# Nanobody designs against a Cytophagales cytidine deaminase

Target sequence: MKSLKLEIPLTSYATEAELPLDEQTLVEQARQATYKSYAPYSNFHVGAALLLEDGTIFTAGNQENAAFPSGSCAERSAVFYVGSNYPDKKIKAIAVLARPGTGDVFQAVSPCGNCRQSLLEYEHRQKQPIRLLMLQPKGGIIAMDSIADLLPVKFDADDLFGK

Starting nanobody, numbered sequentially like the target: QVQLVESGGGLVQAGGSLRLSCAASGRTSDLLLMGWFRQAPGKERDIVAAIFWSRGITYYADSVKGRFTISRDNAKNTVYLQMNSLKPEDTAVYYCNADKSAPIYRPEDGSWGQGTQVTVSS

In silico complex, binder last:
Amino acid sequence: MKSLKLEIPLTSYATEAELPLDEQTLVEQARQATYKSYAPYSNFHVGAALLLEDGTIFTAGNQENAAFPSGSCAERSAVFYVGSNYPDKKIKAIAVLARPGTGDVFQAVSPCGNCRQSLLEYEHRQKQPIRLLMLQPKGGIIAMDSIADLLPVKFDADDLFGK
Amino acid sequence: QVQLVESGGGLVQAGGSLRLSCAASGRTSDLLLMGWFRQAPGKERDIVAAIFWSRGITYYADSVKGRFTISRDNAKNTVYLQMNSLKPEDTAVYYCNADKSAPIYRPEDGSWGQGTQVTVSS
Repeated sequence: MKSLKLEIPLTSYATEAELPLDEQTLVEQARQATYKSYAPYSNFHVGAALLLEDGTIFTAGNQENAAFPSGSCAERSAVFYVGSNYPDKKIKAIAVLARPGTGDVFQAVSPCGNCRQSLLEYEHRQKQPIRLLMLQPKGGIIAMDSIADLLPVKFDADDLFGK
Repeated sequence: QVQLVESGGGLVQAGGSLRLSCAASGRTSDLLLMGWFRQAPGKERDIVAAIFWSRGITYYADSVKGRFTISRDNAKNTVYLQMNSLKPEDTAVYYCNADKSAPIYRPEDGSWGQGTQVTVSS
């Protein structure tokens, strides 16, 4: 028996002020996107913002449905729009965060498993990592260099086709 | 659809101070951030400082950290740049910039003021 270790690098920023301006803008756009949320069943408003290579930012909020499987998370709503309308543009980064309830208090959230797999498809297609920015519970930002780091034993087109 | 009016520029001796103001008018309900850029003769327009409208988070270029302070008055839709310990290399036209929150945000879609001259003499 041989034990293997996989290390996933994380970068912690004590405040958003440590980020480049385009990433600070991305995080603020993700906050604003939580107000686009349709979440009457959970009252858990998620916002996502995608930063493209040319500085353009697209946003979405989660869209719930009475038939829960028919809803869409914020991340998937944003990335499917970009994938359809701007297939030749590379995504540099995504920011995701939540606003529970009716207040203006923002909370850390990580993409769910469905959203991780959806984002991974576009990372694989573009052949360039998508950087992820999330709030930390104590304030500040935690960053990951790649969506693949959220899926350390991942499935993509290479696995499907035996590459 | 946001109009920006700068004021407060002028001539000042090295080591001195100036305070710039930029008032935003028109459709201001969805301001995302406001800031200052500067352009010296023969150079590109460079970011100086920015402030995010709702939460007041600030950004500073390395060349001005510790000397310049950006602040805002949300009620007046006005941003201020306090410039202390001015150097001859701070001489430039200073432009106010405003970005609005949008479903599709493009950095080139921001509004610009007409600029105010700051001249720092030795």

All structures and outcomes here are computed predictions, not laboratory measurements.

## P103G

P103, in the nanobody's CDR3, only grazed target K36, I57, F58 and T59. With glycine there, the design was expected to be a weaker binder than the start. G103 gained a backbone hydrogen bond with target T59, and binder S101 met target Q32, but the added loop flexibility may have cost more.

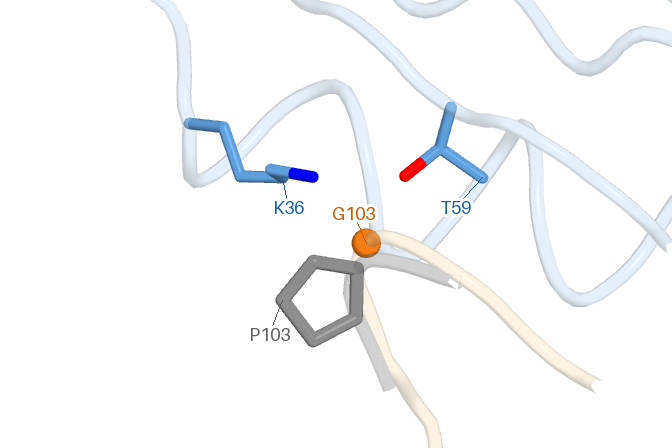
P103G near target K36 and T59, with the old side chain gray, the new one orange and target residues blue. Each close-up shows one of several predicted models, with close polar atoms joined by dashes; a bond that most other predictions lack is treated as absent in the text.

## F52I/I104P/Y105L

In CDR2, F52 lay against target L21, Q24, T25 and E28. In CDR3, I104 touched target F58, while Y105 contacted target T25 and I57, hydrogen-bonding backbone to backbone with the latter. A far weaker binder was expected, and no reliable pose emerged. Losing two aromatic rings or constraining the backbone with proline could each have contributed.

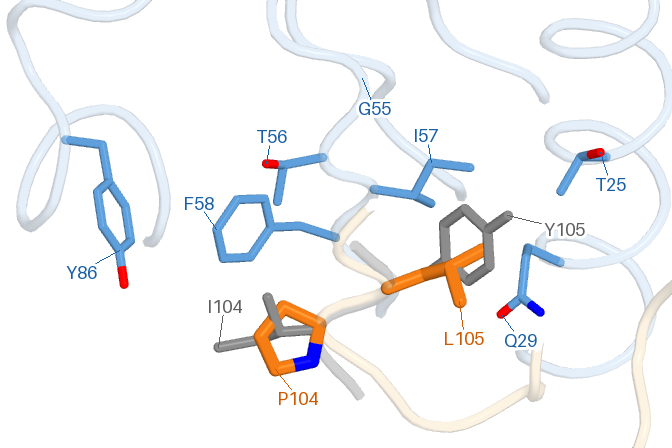
Y105L and I104P near target T25, I57 and F58.

## F52R

This swap changed only the ring resting on the target's L21–E28 helical stretch. The design was expected to be a far weaker binder and could not be placed with confidence. A flexible, charged arginine probably could not replace phenylalanine's flat, nonpolar surface, even with target E28 nearby.

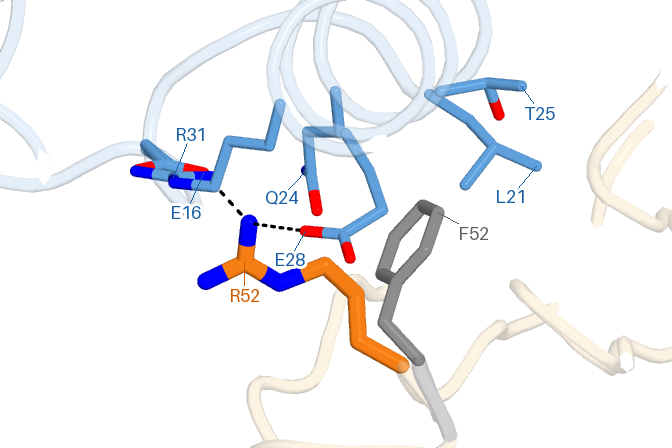
F52R near target L21, Q24, T25 and E28.

## L32N/F52Y/R55G

Alongside the F52 swap, this design changed CDR1's L32, which touched target E28 and Q29, and CDR2's R55, which lay against the like-charged target R31. The expectation was a much weaker binder, with no dependable pose. Added polarity at binder positions 32 and 52, or the missing arginine, might explain it.

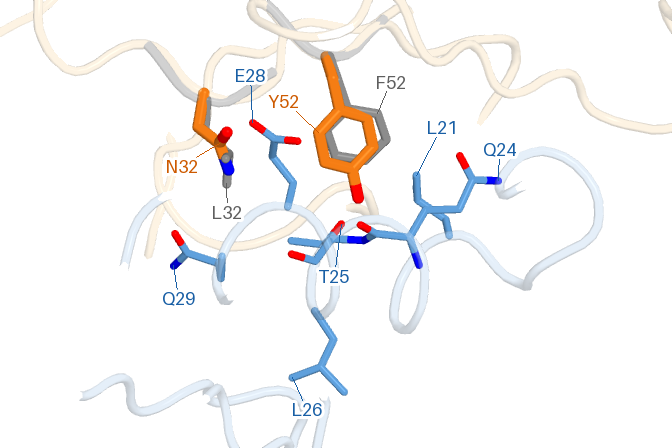
F52Y and L32N, overlaid on the earlier pose, near target L21, T25, E28 and Q29.

## P103F/I104Y/Y105F

These consecutive CDR3 residues ran along the target strand carrying I57, F58 and T59. The variant was expected to be a far weaker binder. Its placement was uncertain, so crowding by three neighboring rings is only a guess.

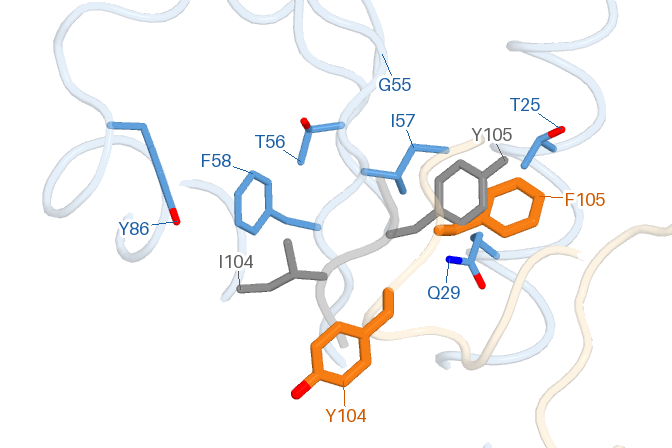
Y105F and I104Y, overlaid on the earlier pose, near target T25, I57 and F58.

## I57L

The nanobody's I57, in CDR2, made only glancing contact with target E16, Q24 and R31. Leucine gave what was expected to be a stronger binder, and this became the best design so far. L57 settled against target E16, A17 and Q24, although binder L32 lost target Q29. Branching farther from the backbone probably let leucine fit this surface better.

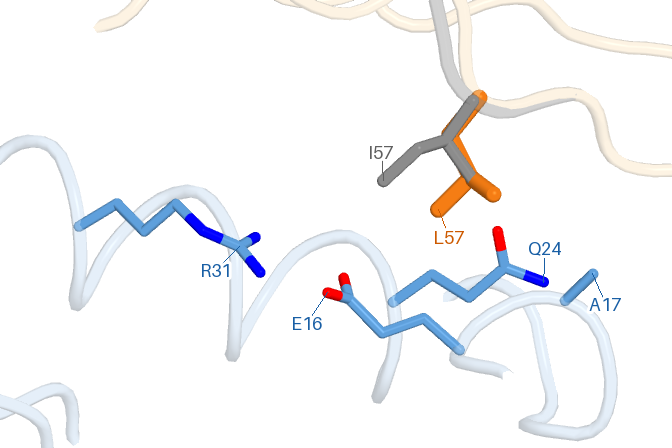
I57L near target E16, A17, Q24 and R31.

## R55T/A102G/P103H

Binder R55 now formed a salt bridge with target E16, while CDR3's A102 brushed target Q29 and P103 skimmed the target strand. Compared with the I57L design, this was expected to be a far weaker binder. No trustworthy pose was found; removing the salt bridge was one plausible cause.

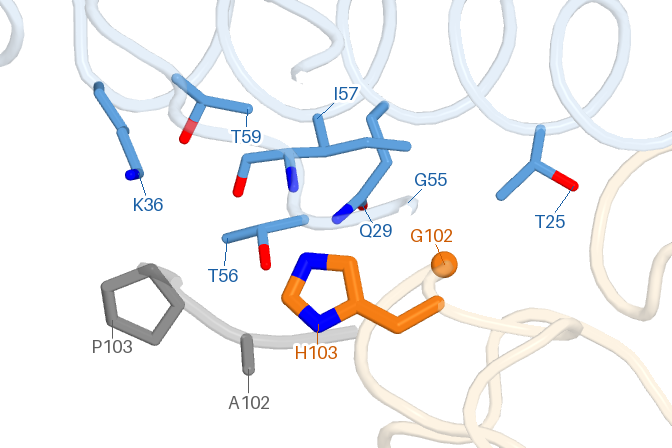
P103H and A102G, overlaid on the earlier pose, near target Q29, K36 and T59.

## L32R/Y59T/Y105F

Binder L32 touched target E28, CDR2's Y59 touched target L21, and Y105 bridged target T25 and I57. Here a much weaker binder was expected, and the complex was poorly defined. Threonine may have left target L21 less covered, though the swaps' effects could not be separated.

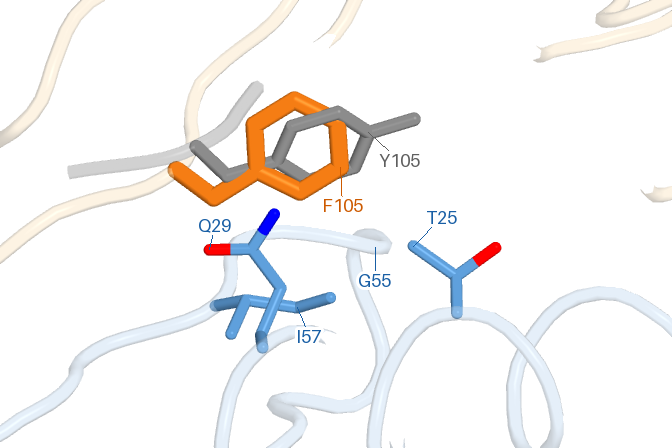
Y105F near target T25, Q29, G55 and I57.

## L33Y/R55S/Y59A

CDR1's L33 sat at the fringe of target L21 and T25, R55 paired with target E16, and Y59 leaned on target L21. The design was expected to be a far weaker binder and had no convincing pose. Its small serine and alanine presumably gave up both the charge pair and nonpolar contact.

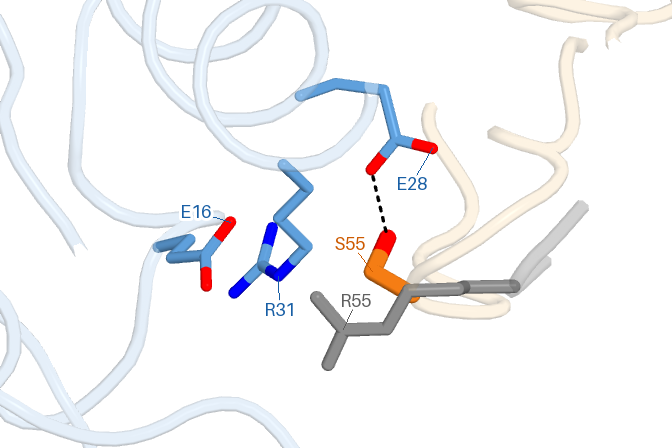
R55S near target E16, E28 and R31.

## L32F/Y59F/P103V

Binder L32 and Y59 contacted target E28 and L21 respectively, and P103 lay loosely by the target strand. A far weaker binder was expected of this combination. Yet F32 spread across target T25, E28, Q29 and Q32, F59 kept target L21, V103 reached target T56, and R55 gained a salt bridge with target E28. Binder L57 lost target Q24, and S101 lost its hydrogen bond to target Q29, so the larger ring may have shifted the fit.

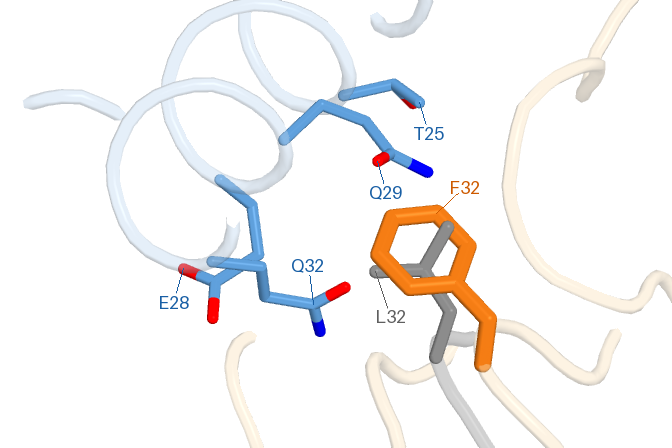
L32F near target T25, E28, Q29 and Q32.

## L33K/S54H/A102G

Binder L33 and A102 had only marginal contacts, whereas CDR2's S54 hydrogen-bonded to target E28. Expected to be a stronger binder, this replaced I57L alone as the best design so far.

K33 rested against target L21, while H54 gave up the hydrogen bond. G102's backbone bonded to target Q29 and T59, K100's to target Q29, and P103's to target T59. Binder L32 regained target Q29, and S101 traded its bond there for contact with target Q32. Glycine may have let CDR3 lie closer, though no swap was tested alone.

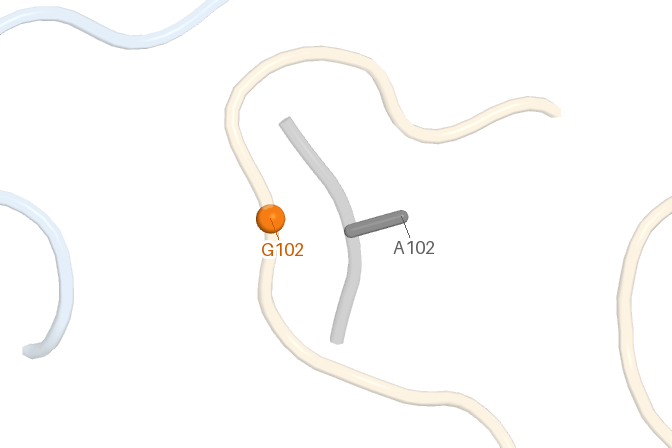
A102G, with no target residue close enough to be drawn.

## D99Q/K100Y/P103H

In CDR3, D99 had no persistent target contact, and K100 and P103 bonded through their backbones to target Q29 and T59 respectively. The result was expected to be a stronger binder still, making it the best design so far.

Both backbone bonds survived, and Q99 stayed clear of the target. Binder K33 gained a hydrogen bond to target T25 and Y105 reached target Q29, while L57 lost target E16. The new side chains showed no direct gains, so they may have helped shape the loop.

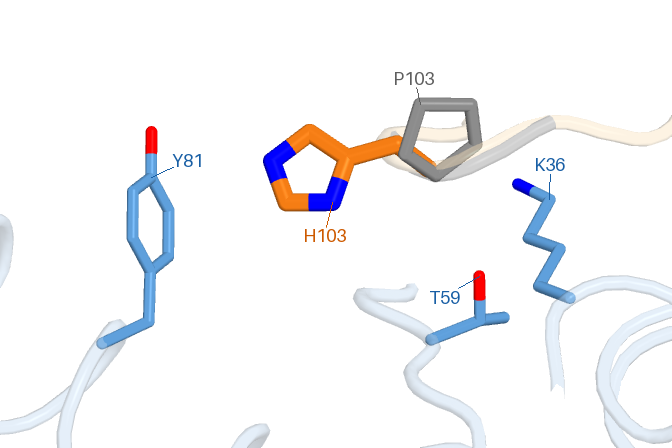
P103H near target K36, T59 and Y81.

## G102Y/I104G/Y105G

Binder G102 bonded to target Q29 and T59, I104 touched target F58, and Y105 covered target T25, Q29 and I57. This design was expected to be a weaker binder than the best design so far. Y102 lost glycine's bonds, H103 lost target T59, and G105 kept little contact. G104 instead bonded to target Q29 and I57, and R106 replaced P107 against target G55, suggesting that the loop had slipped along the strand.

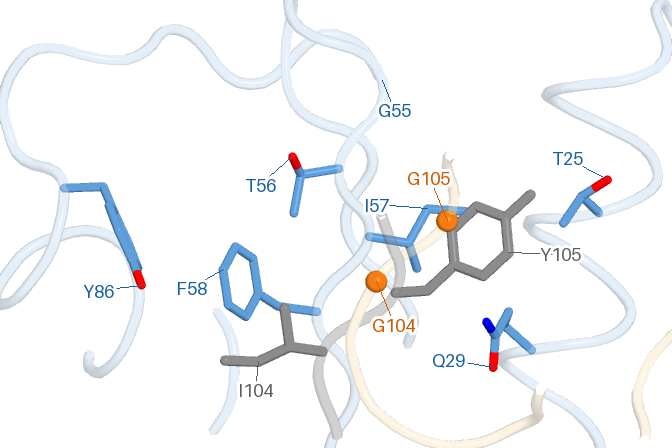
Y105G and I104G near target T25, Q29, I57 and F58.

## R55Y/L57I/I104V

Binder R55 paired with target E16, L57 touched target A17 and Q24, and I104 met target F58. Together the swaps were expected to yield a weaker binder. Y55 contacted target E28, R31 and F106 but could form no salt bridge. Binder I57 held only target E16, V104 kept target F58, and Y100 and G102 lost their bonds to target Q29. Undoing the favorable leucine swap probably contributed.

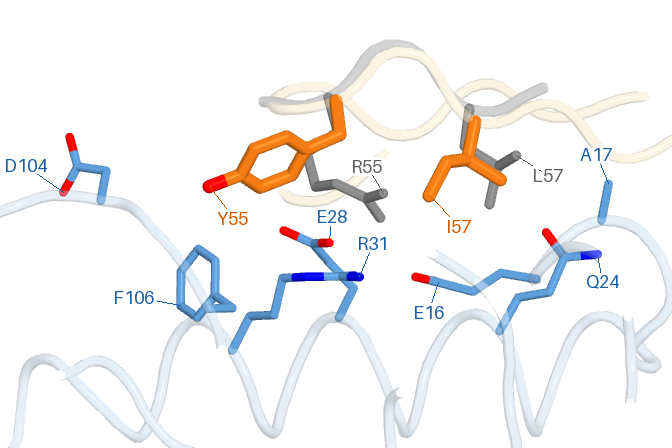
R55Y and L57I near target E16, A17, Q24, R31 and F106.

## L57T/G102A/Y105I

Binder L57 lay on target A17 and Q24, G102 bonded to target Q29 and T59, and Y105 spanned helix and strand. The expected outcome was a weaker binder. Binder T57 lost target Q24, A102 lost target T59, and I105 lost target T25. K33 and Y100 also lost hydrogen bonds, though S101 gained one. Shorter side chains at binder positions 57 and 105 likely covered less of the helix.

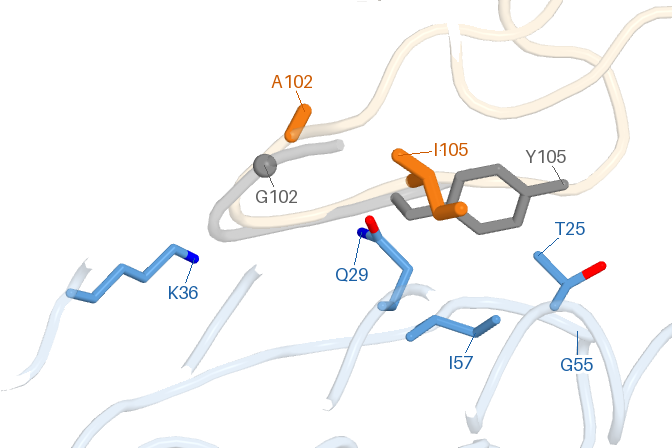
Y105I and G102A near target T25, Q29 and I57.

## Y100D/Y105R/P107T

Within CDR3, Y100 bonded to target Q29, Y105 covered target T25, Q29 and I57, and P107 sat against target G55. This variant was expected to be a far weaker binder. D100 and R105 kept their backbone bonds, but tyrosine 105's packing vanished and T107 only grazed target G55. Binder L57 also lost target Q24, and G102 lost target Q29. Backbone bonds apparently could not compensate for lost packing.

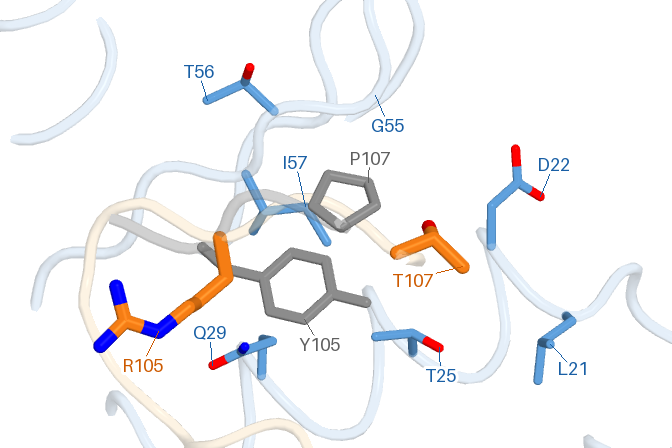
Y105R and P107T near target T25, Q29, G55 and I57.

## L32F/Y100L/Y105G

Binder L32, Y100 and Y105 all converged on target Q29, with Y105 also holding the strand. A much weaker binder was expected. F32 again spread over the helix, and R55 gained a salt bridge with target E28. However, L100 and G105 made little or no contact, and G102 and H103 lost their bonds to target T59. CDR3's loosened grip probably outweighed the gains.

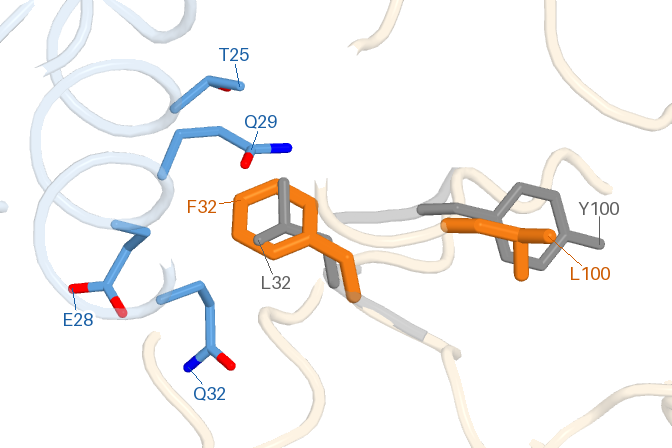
L32F and Y100L near target T25, E28, Q29 and Q32.

## Final design

The best design overall carried I57L, L33K/S54H/A102G and D99Q/K100Y/P103H. It was expected to be a far stronger binder than the start, with a confidently predicted interface.

Final sequence: QVQLVESGGGLVQAGGSLRLSCAASGRTSDLLKMGWFRQAPGKERDIVAAIFWHRGLTYYADSVKGRFTISRDNAKNTVYLQMNSLKPEDTAVYYCNAQYSGHIYRPEDGSWGQGTQVTVSS

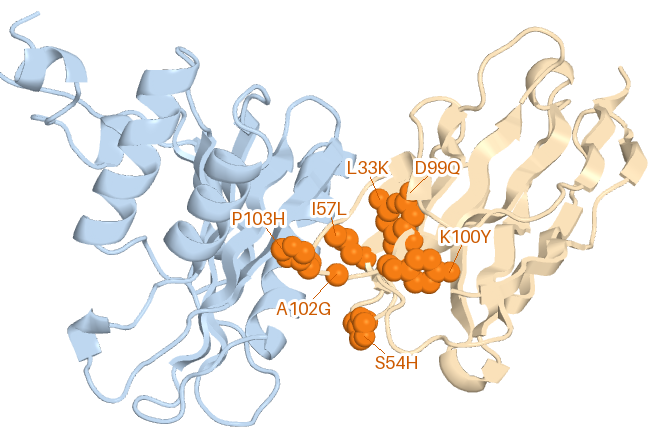
The final complex, with the target pale blue, the nanobody pale orange and side chains changed from the start as orange spheres.

## What the predictions favor

On the target's L21–Q32 helical face, the predictions favored nonpolar cover from binder F52, L32, Y59 and framework I47, with K33 hydrogen-bonding to target T25. Leucine beat isoleucine at binder position 57, beside target A17 and Q24. Binder R55 paired with target E16, and every design replacing it fared worse, though always alongside other swaps.

Along the target's G55–T59 strand, they favored CDR3 backbone hydrogen bonds from G102, H103 and Y105, with I104 against target F58 and P107 against target G55. Glycine suited binder position 102, and a tyrosine at 105 bridged strand and helix.

The clearest swaps to avoid, each tested alone, were F52R and, less severely, P103G. Combined swaps also argued against replacing binder Y105, Y59 or L32, even when a larger ring at position 32 touched more of the target.